The target was a ribbon-helix-helix protein CopG domain-containing protein from Acidobacteriota: MIDAASTIEQRLAPVRGREQRSRSVATRFTRAEESLLLQAARAKGKNLREWAREVLLSAASDSASKEADPLFTEVQALRLLLVNTLEPLLRGEKMTPEQFREMLRYVKTNKHKAASDALTSYMQKGVDQP

The starting binder was a 90-residue minibinder: DKELVKRGKKLYKKNKGKNGAELFDLLIEKMDQLTAASYNVLKAKAKKEKTKKPIKTFIERGVDVAVVTVLIAKALDRQEAKKYGIKPSN

Here is the predicted structure of the unmutated complex.
Amino acid sequence: MIDAASTIEQRLAPVRGREQRSRSVATRFTRAEESLLLQAARAKGKNLREWAREVLLSAASDSASKEADPLFTEVQALRLLLVNTLEPLLRGEKMTPEQFREMLRYVKTNKHKAASDALTSYMQKGVDQP
Amino acid sequence: DKELVKRGKKLYKKNKGKNGAELFDLLIEKMDQLTAASYNVLKAKAKKEKTKKPIKTFIERGVDVAVVTVLIAKALDRQEAKKYGIKPSN
């Protein structure tokens, strides 16, 4: 089924292309707030609507990744890489350069899930090692 | 850093005679320690506490993983030499 984090249901029923911004959200600002927002948009060379869209989408993206620290995630990436390359090699299996590149793609794809699972485990245990 | 080098040499000397299976188990142990150290860095940042000591510990665990990885590389070289009836390089 369609469930990838970036997969959007609207792609399943495109009407003459797929690039529609057909939804809107409205909120109210004081005059002072509007002035600050217009100044910020102007500093970026953008109109308020375009700037606001950019900021909101960026914030949504950051929120989606907030729970996994980049350092912690890259340690999980390292673990995936070392375990999945060294164990087979120690068993006598061979790895071509192309197989290694494929392993790097697997690690990139799976590091966030590995980090999420490990983080959940630590939160449940409350492990604290100095 | 002199302490990091000393730590690495000690770990290397202690484990240089181990076989591939023993070294892989050690790698898992050191990776678990590194993961825990990275969690402690994350926790200190989230609590807005000092991170100097957690980061130092993390770096030490990183050195441990690097040393064990080198030991595994040498074990792989020994396995390759034995497989073809040639003497392994050290």

The site was a largely hydrophobic helical surface running from target Ala68 to Leu90, interrupted by polar residues such as Gln76, Arg79 and Glu87. It was joined by Leu119, Tyr122 and Met123 and by the tail from Val127 to Pro130. The binder laid its second and third helices against this surface. All structures here were models, so every effect on binding is a prediction, not a measurement.

The first candidate, leucine in place of binder Ser38, was predicted to be severely damaging relative to the starting design, which remained the reference. Serine had rested against target Phe72, and leucine reached Leu71 and Val75 as well. However, binder Tyr39 lost Phe72, and binder Phe24 and Met31 each gave up some packing, suggesting that the extra bulk shifted the whole helix.

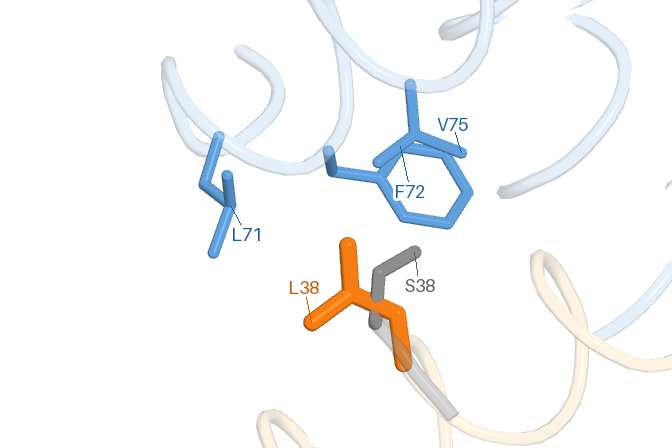
Leucine in place of Ser38 near target Leu71, Phe72 and Val75, with the old side chain gray, the new one orange and target residues blue. The close-ups each come from a single predicted structure, whose polar contacts are dashed; a bond that most other predictions lack is treated as absent in the text.

Tyrosine in place of Leu34, together with serine in place of Thr69, gave a much poorer predicted binder. Position 34 still met target Val75 and position 69 still grazed Leu82, but binder Met31 lost target Leu78. The larger ring may have fitted badly, although neither replacement was tested alone.

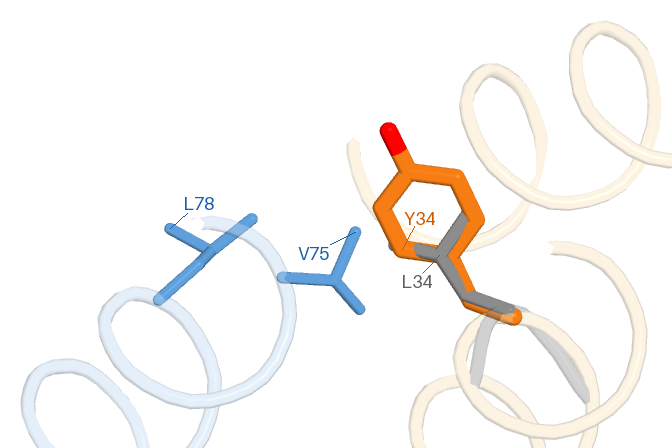
Tyrosine in place of Leu34, with target Val75 and Leu78.

Arginine in place of Thr69 was expected to reduce affinity. Both side chains only brushed target Leu82, so the contacts offered no explanation.

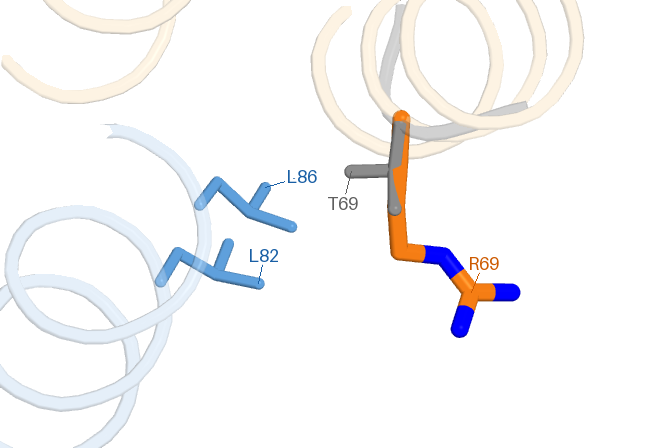
Arginine in place of Thr69, with target Leu82 and Leu86.

With tyrosine in place of Phe58, on the third helix, predicted affinity decreased. Either ring lay against target Leu71 and Val75. The added hydroxyl was probably unwelcome beside side chains that could offer it no hydrogen bond.

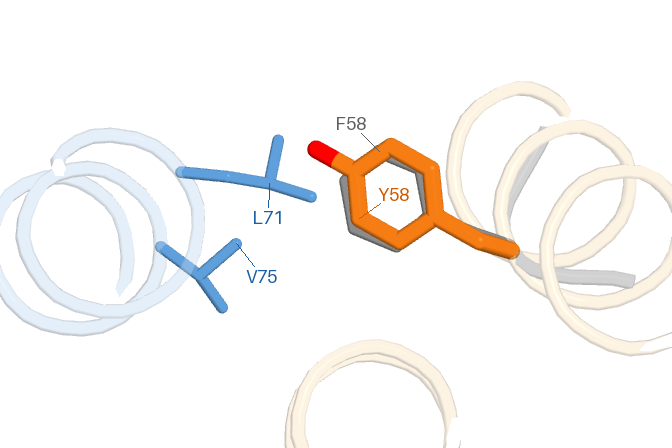
Tyrosine in place of Phe58, with target Leu71 and Val75.

Serine in place of Thr35, midway along the second helix, was predicted to be advantageous, and this candidate became the reference. Threonine had leaned on target Phe72 and Tyr122 while hydrogen bonding to Gln76. Serine gave up that packing but bonded to both Gln76 and Tyr122, and binder Ser38 reached target Val75. Removing the methyl group may have let the helix settle and the hydroxyl find a better position.

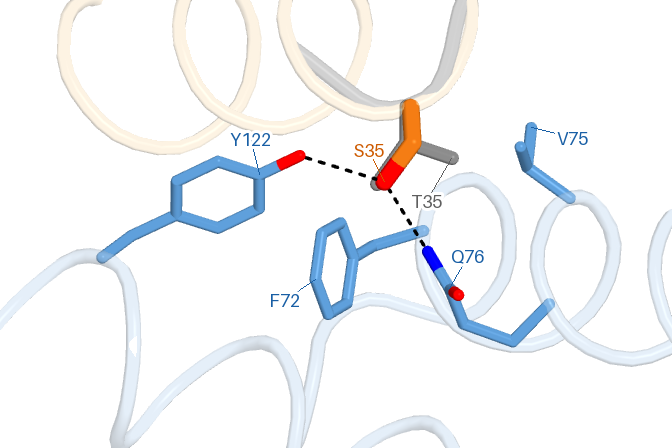
Serine in place of Thr35, with target Phe72, Val75, Gln76 and Tyr122.

Glutamate in place of Leu27, combined with tryptophan in place of Leu42, was predicted to be very harmful. Tryptophan kept the contact with target Asp69 and added Leu119 and Met123, while glutamate sat where leucine had, against target Leu82. A charge on that nonpolar surface was a plausible cause, but the two effects could not be separated.

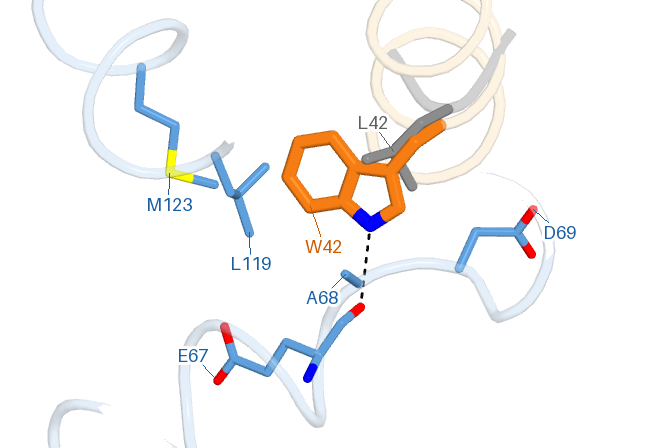
Tryptophan in place of Leu42, with target Asp69, Leu119 and Met123.

Leucine in place of Ile72 and aspartate in place of Glu80, both on the third helix, were together expected to reduce affinity sharply. Leucine still met target Leu86 and Leu90, and the shorter aspartate lost a marginal contact with target Lys94. These modest changes did not account for so large an effect.

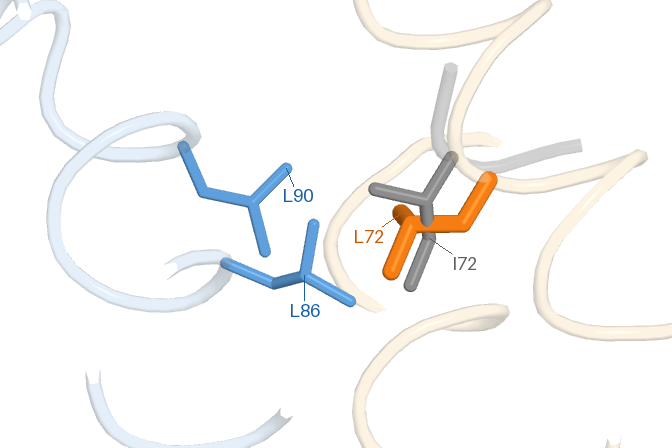
Leucine in place of Ile72, with target Leu86 and Leu90.

Isoleucine in place of Val5 was predicted to be harmless, without displacing the reference. Neither side chain, on the first helix, made a lasting contact with the target. A new hydrogen bond from binder Asn40 to the backbone of target Gln129 brought no evident benefit.

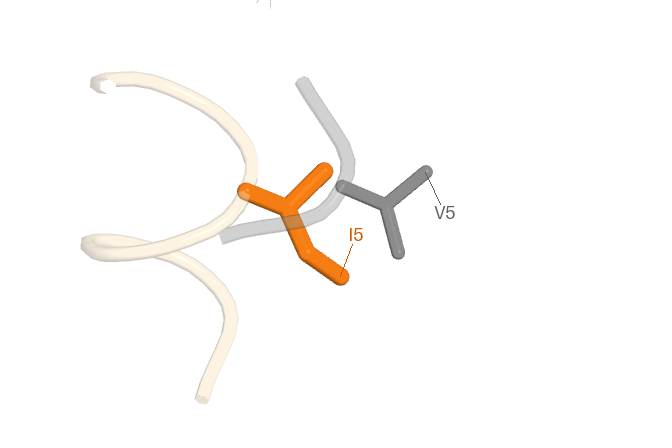
Isoleucine in place of Val5, with no target residue close enough to be drawn.

Lysine in place of Phe24, early in the second helix, made for a far poorer predicted binder. The ring had covered target Val83, Glu87 and Leu90, whereas lysine touched only Glu87. An opposite charge apparently could not repay the lost hydrophobic packing.

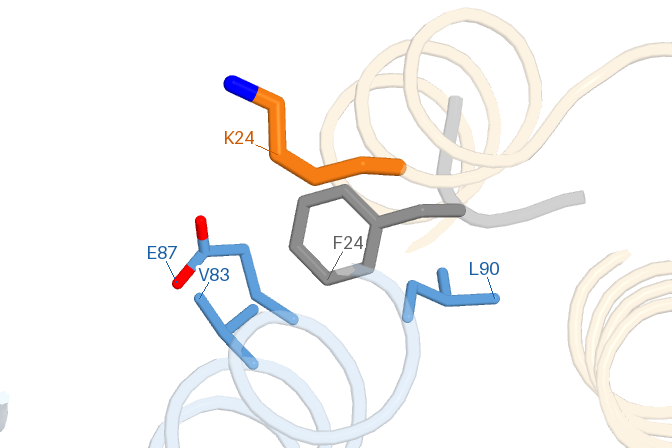
Lysine in place of Phe24, with target Val83, Glu87 and Leu90.

Alanine in place of Leu42 was predicted to be tolerated, and the reference stayed as it was. Alanine still touched target Asp69, so the rest of the leucine had seemingly contributed little beside this acidic loop residue.

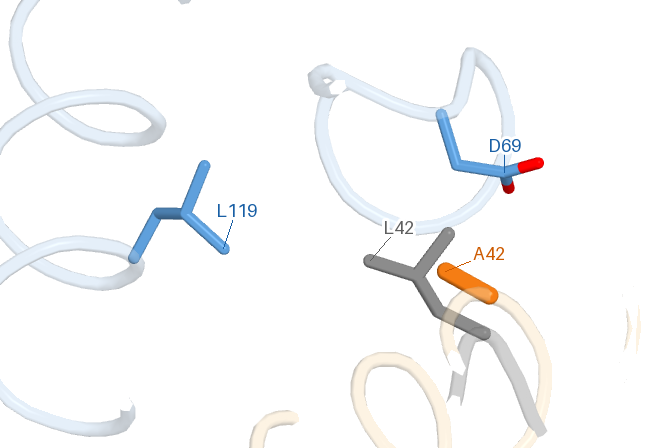
Alanine in place of Leu42, with target Asp69 and Leu119.

Glutamate in place of Asp32 was expected to enhance affinity and joined Ser35 in a new reference. It preserved the salt bridge to target Arg79 and added a hydrogen bond to Tyr122, while binder Ser35 also bonded to Arg79. The extra methylene probably gave the carboxylate the reach to tie this polar cluster together.

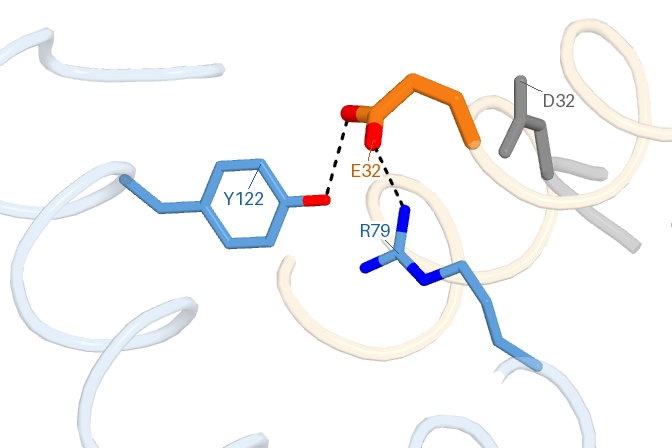
Glutamate in place of Asp32, with target Arg79 and Tyr122.

With arginine in place of Phe24, predicted affinity decreased steeply. Like lysine, it kept target Glu87 but abandoned Val83 and Leu90. Binder Leu27 picked up target Val83 and Leu86, but that was evidently no substitute for the ring.

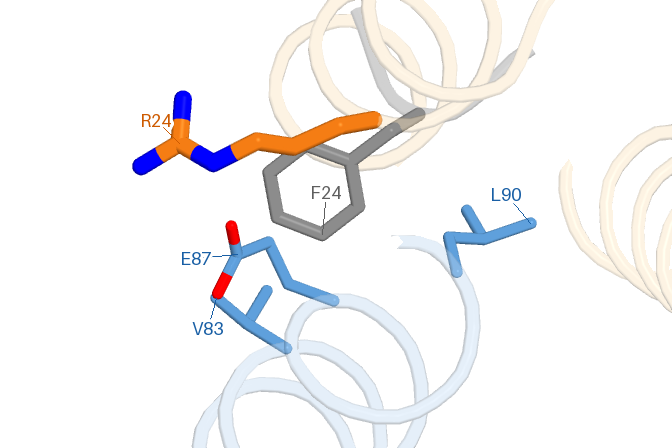
Arginine in place of Phe24, with target Val83, Glu87 and Leu90.

Tryptophan in place of Asn40, along with arginine in place of Leu42, produced a better predicted binder, and both were carried into the reference. Asparagine had touched only target Asp128; tryptophan spread over Asp128 and Gln129 and hydrogen bonded to the backbone of Val127. Arginine stayed against target Asp69 and reached Leu119, and binder Arg61 met target Pro130. A firmer hold on the tail may have outweighed small packing losses at binder Ala36 and Ser38, though neither replacement could be credited alone.

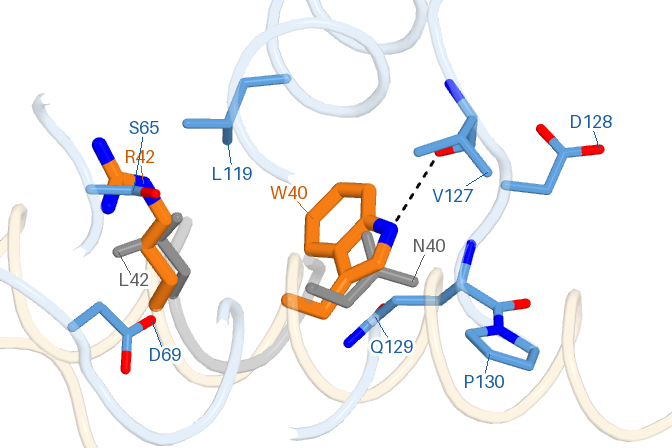
Tryptophan in place of Asn40 and arginine in place of Leu42, with target Asp69, Leu119 and Val127 through Pro130.

Arginine in place of Ser35 was predicted to be highly damaging. Serine had hydrogen bonded to target Gln76, Arg79 and Tyr122, but with arginine the complex could not be modelled reliably. A long, positive side chain presumably had no room in this cluster, particularly beside Arg79.

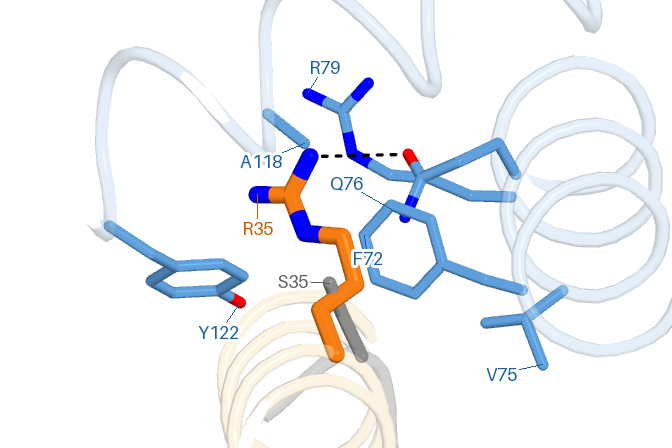
Arginine in place of Ser35, with target Phe72, Gln76, Arg79 and Tyr122.

Threonine in place of Ile72 was expected to reduce affinity greatly. It still touched target Leu86 and Leu90, but elsewhere binder Ile28 lost target Val83, Trp40 lost its backbone hydrogen bond and Thr57 lost target Pro130. A smaller, more polar residue probably filled this patch less well, and the earlier leucine candidate left open whether isoleucine's exact shape also mattered.

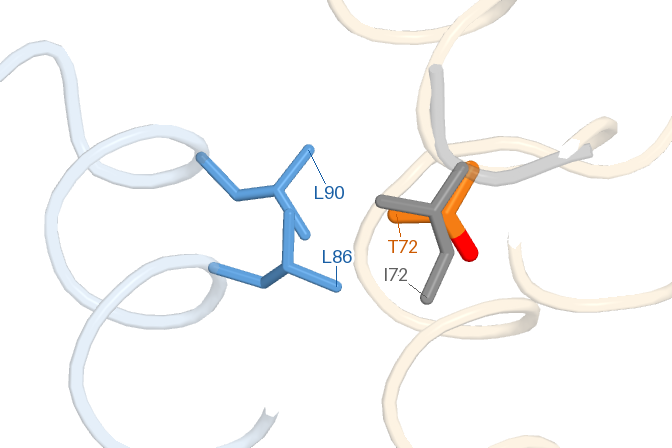
Threonine in place of Ile72, with target Leu86 and Leu90.

Phenylalanine in place of Tyr39 left predicted affinity essentially unchanged, and the reference kept its tyrosine. Both rings nestled among target Phe72, Leu119, Tyr122 and Val127, which suggested that the hydroxyl was dispensable.

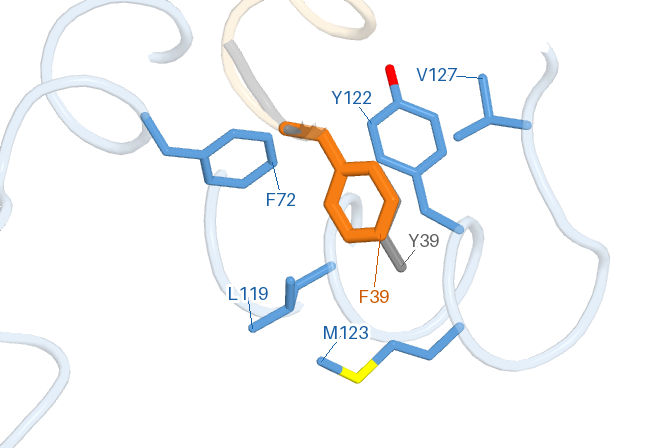
Phenylalanine in place of Tyr39, with target Phe72, Leu119, Tyr122 and Val127.

Asparagine in place of Ser35, with glutamine in place of Ser38, was predicted to be severely harmful. No trustworthy binding arrangement emerged, so nothing could be said of the new contacts. The serines had served the polar cluster and target Phe72 respectively, and enlarging both probably crowded a close approach, in line with the earlier single replacements by larger residues.

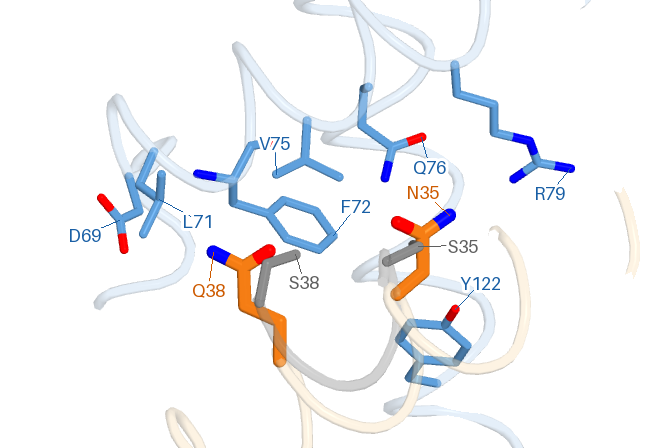
Asparagine in place of Ser35 and glutamine in place of Ser38, with target Phe72, Val75, Gln76, Arg79 and Tyr122.

Aspartate in place of Phe24 yielded a much poorer predicted binder. It lost target Val83 and Leu90 and brought a negative charge close to Glu87, and some contacts with the tail disappeared too. Repulsion may have contributed, but since positive residues had fared badly as well, the loss of hydrophobic cover was the likelier common cause.

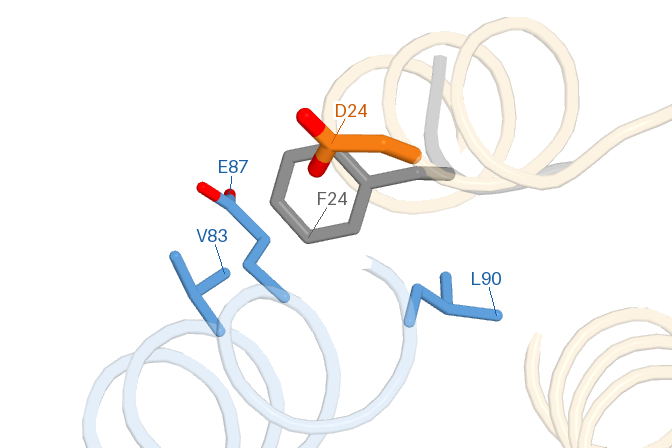
Aspartate in place of Phe24, with target Val83, Glu87 and Leu90.

The best design carried Glu32, Ser35, Trp40 and Arg42. It was a far better predicted binder than the start, and its interface was modelled with confidence.

Its sequence was: DKELVKRGKKLYKKNKGKNGAELFDLLIEKMEQLSAASYWVRKAKAKKEKTKKPIKTFIERGVDVAVVTVLIAKALDRQEAKKYGIKPSN

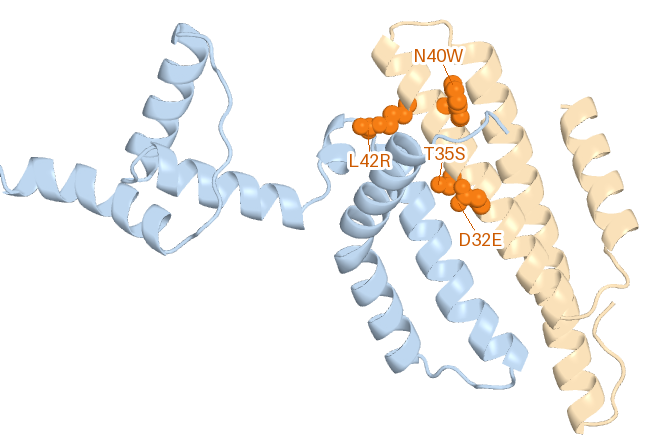
The final complex, with the target pale blue, the binder pale orange and the side chains that differ from the start as orange spheres.

Overall, the predictions favored hydrophobic packing on either side of a compact polar center. At one end, binder Phe24 and Ile72 covered the patch around target Val83, Leu86 and Leu90, supported by binder Leu27, Ile28 and Leu76. At the other, binder Leu34 and Phe58 met target Val75, and an aromatic ring at position 39 lay among target Phe72, Leu119 and Tyr122. In the center, the models preferred glutamate at binder position 32 and serine at 35 to engage target Gln76, Arg79 and Tyr122, with a small residue at 38. Tryptophan at 40, against the target's tail, was favored in combination with arginine at 42, a position that had also accepted alanine. The things to avoid, on these predictions, were a charge of either sign at position 24, arginine at 69, added hydroxyls at 58 or 72, and extra bulk at 35 or 38.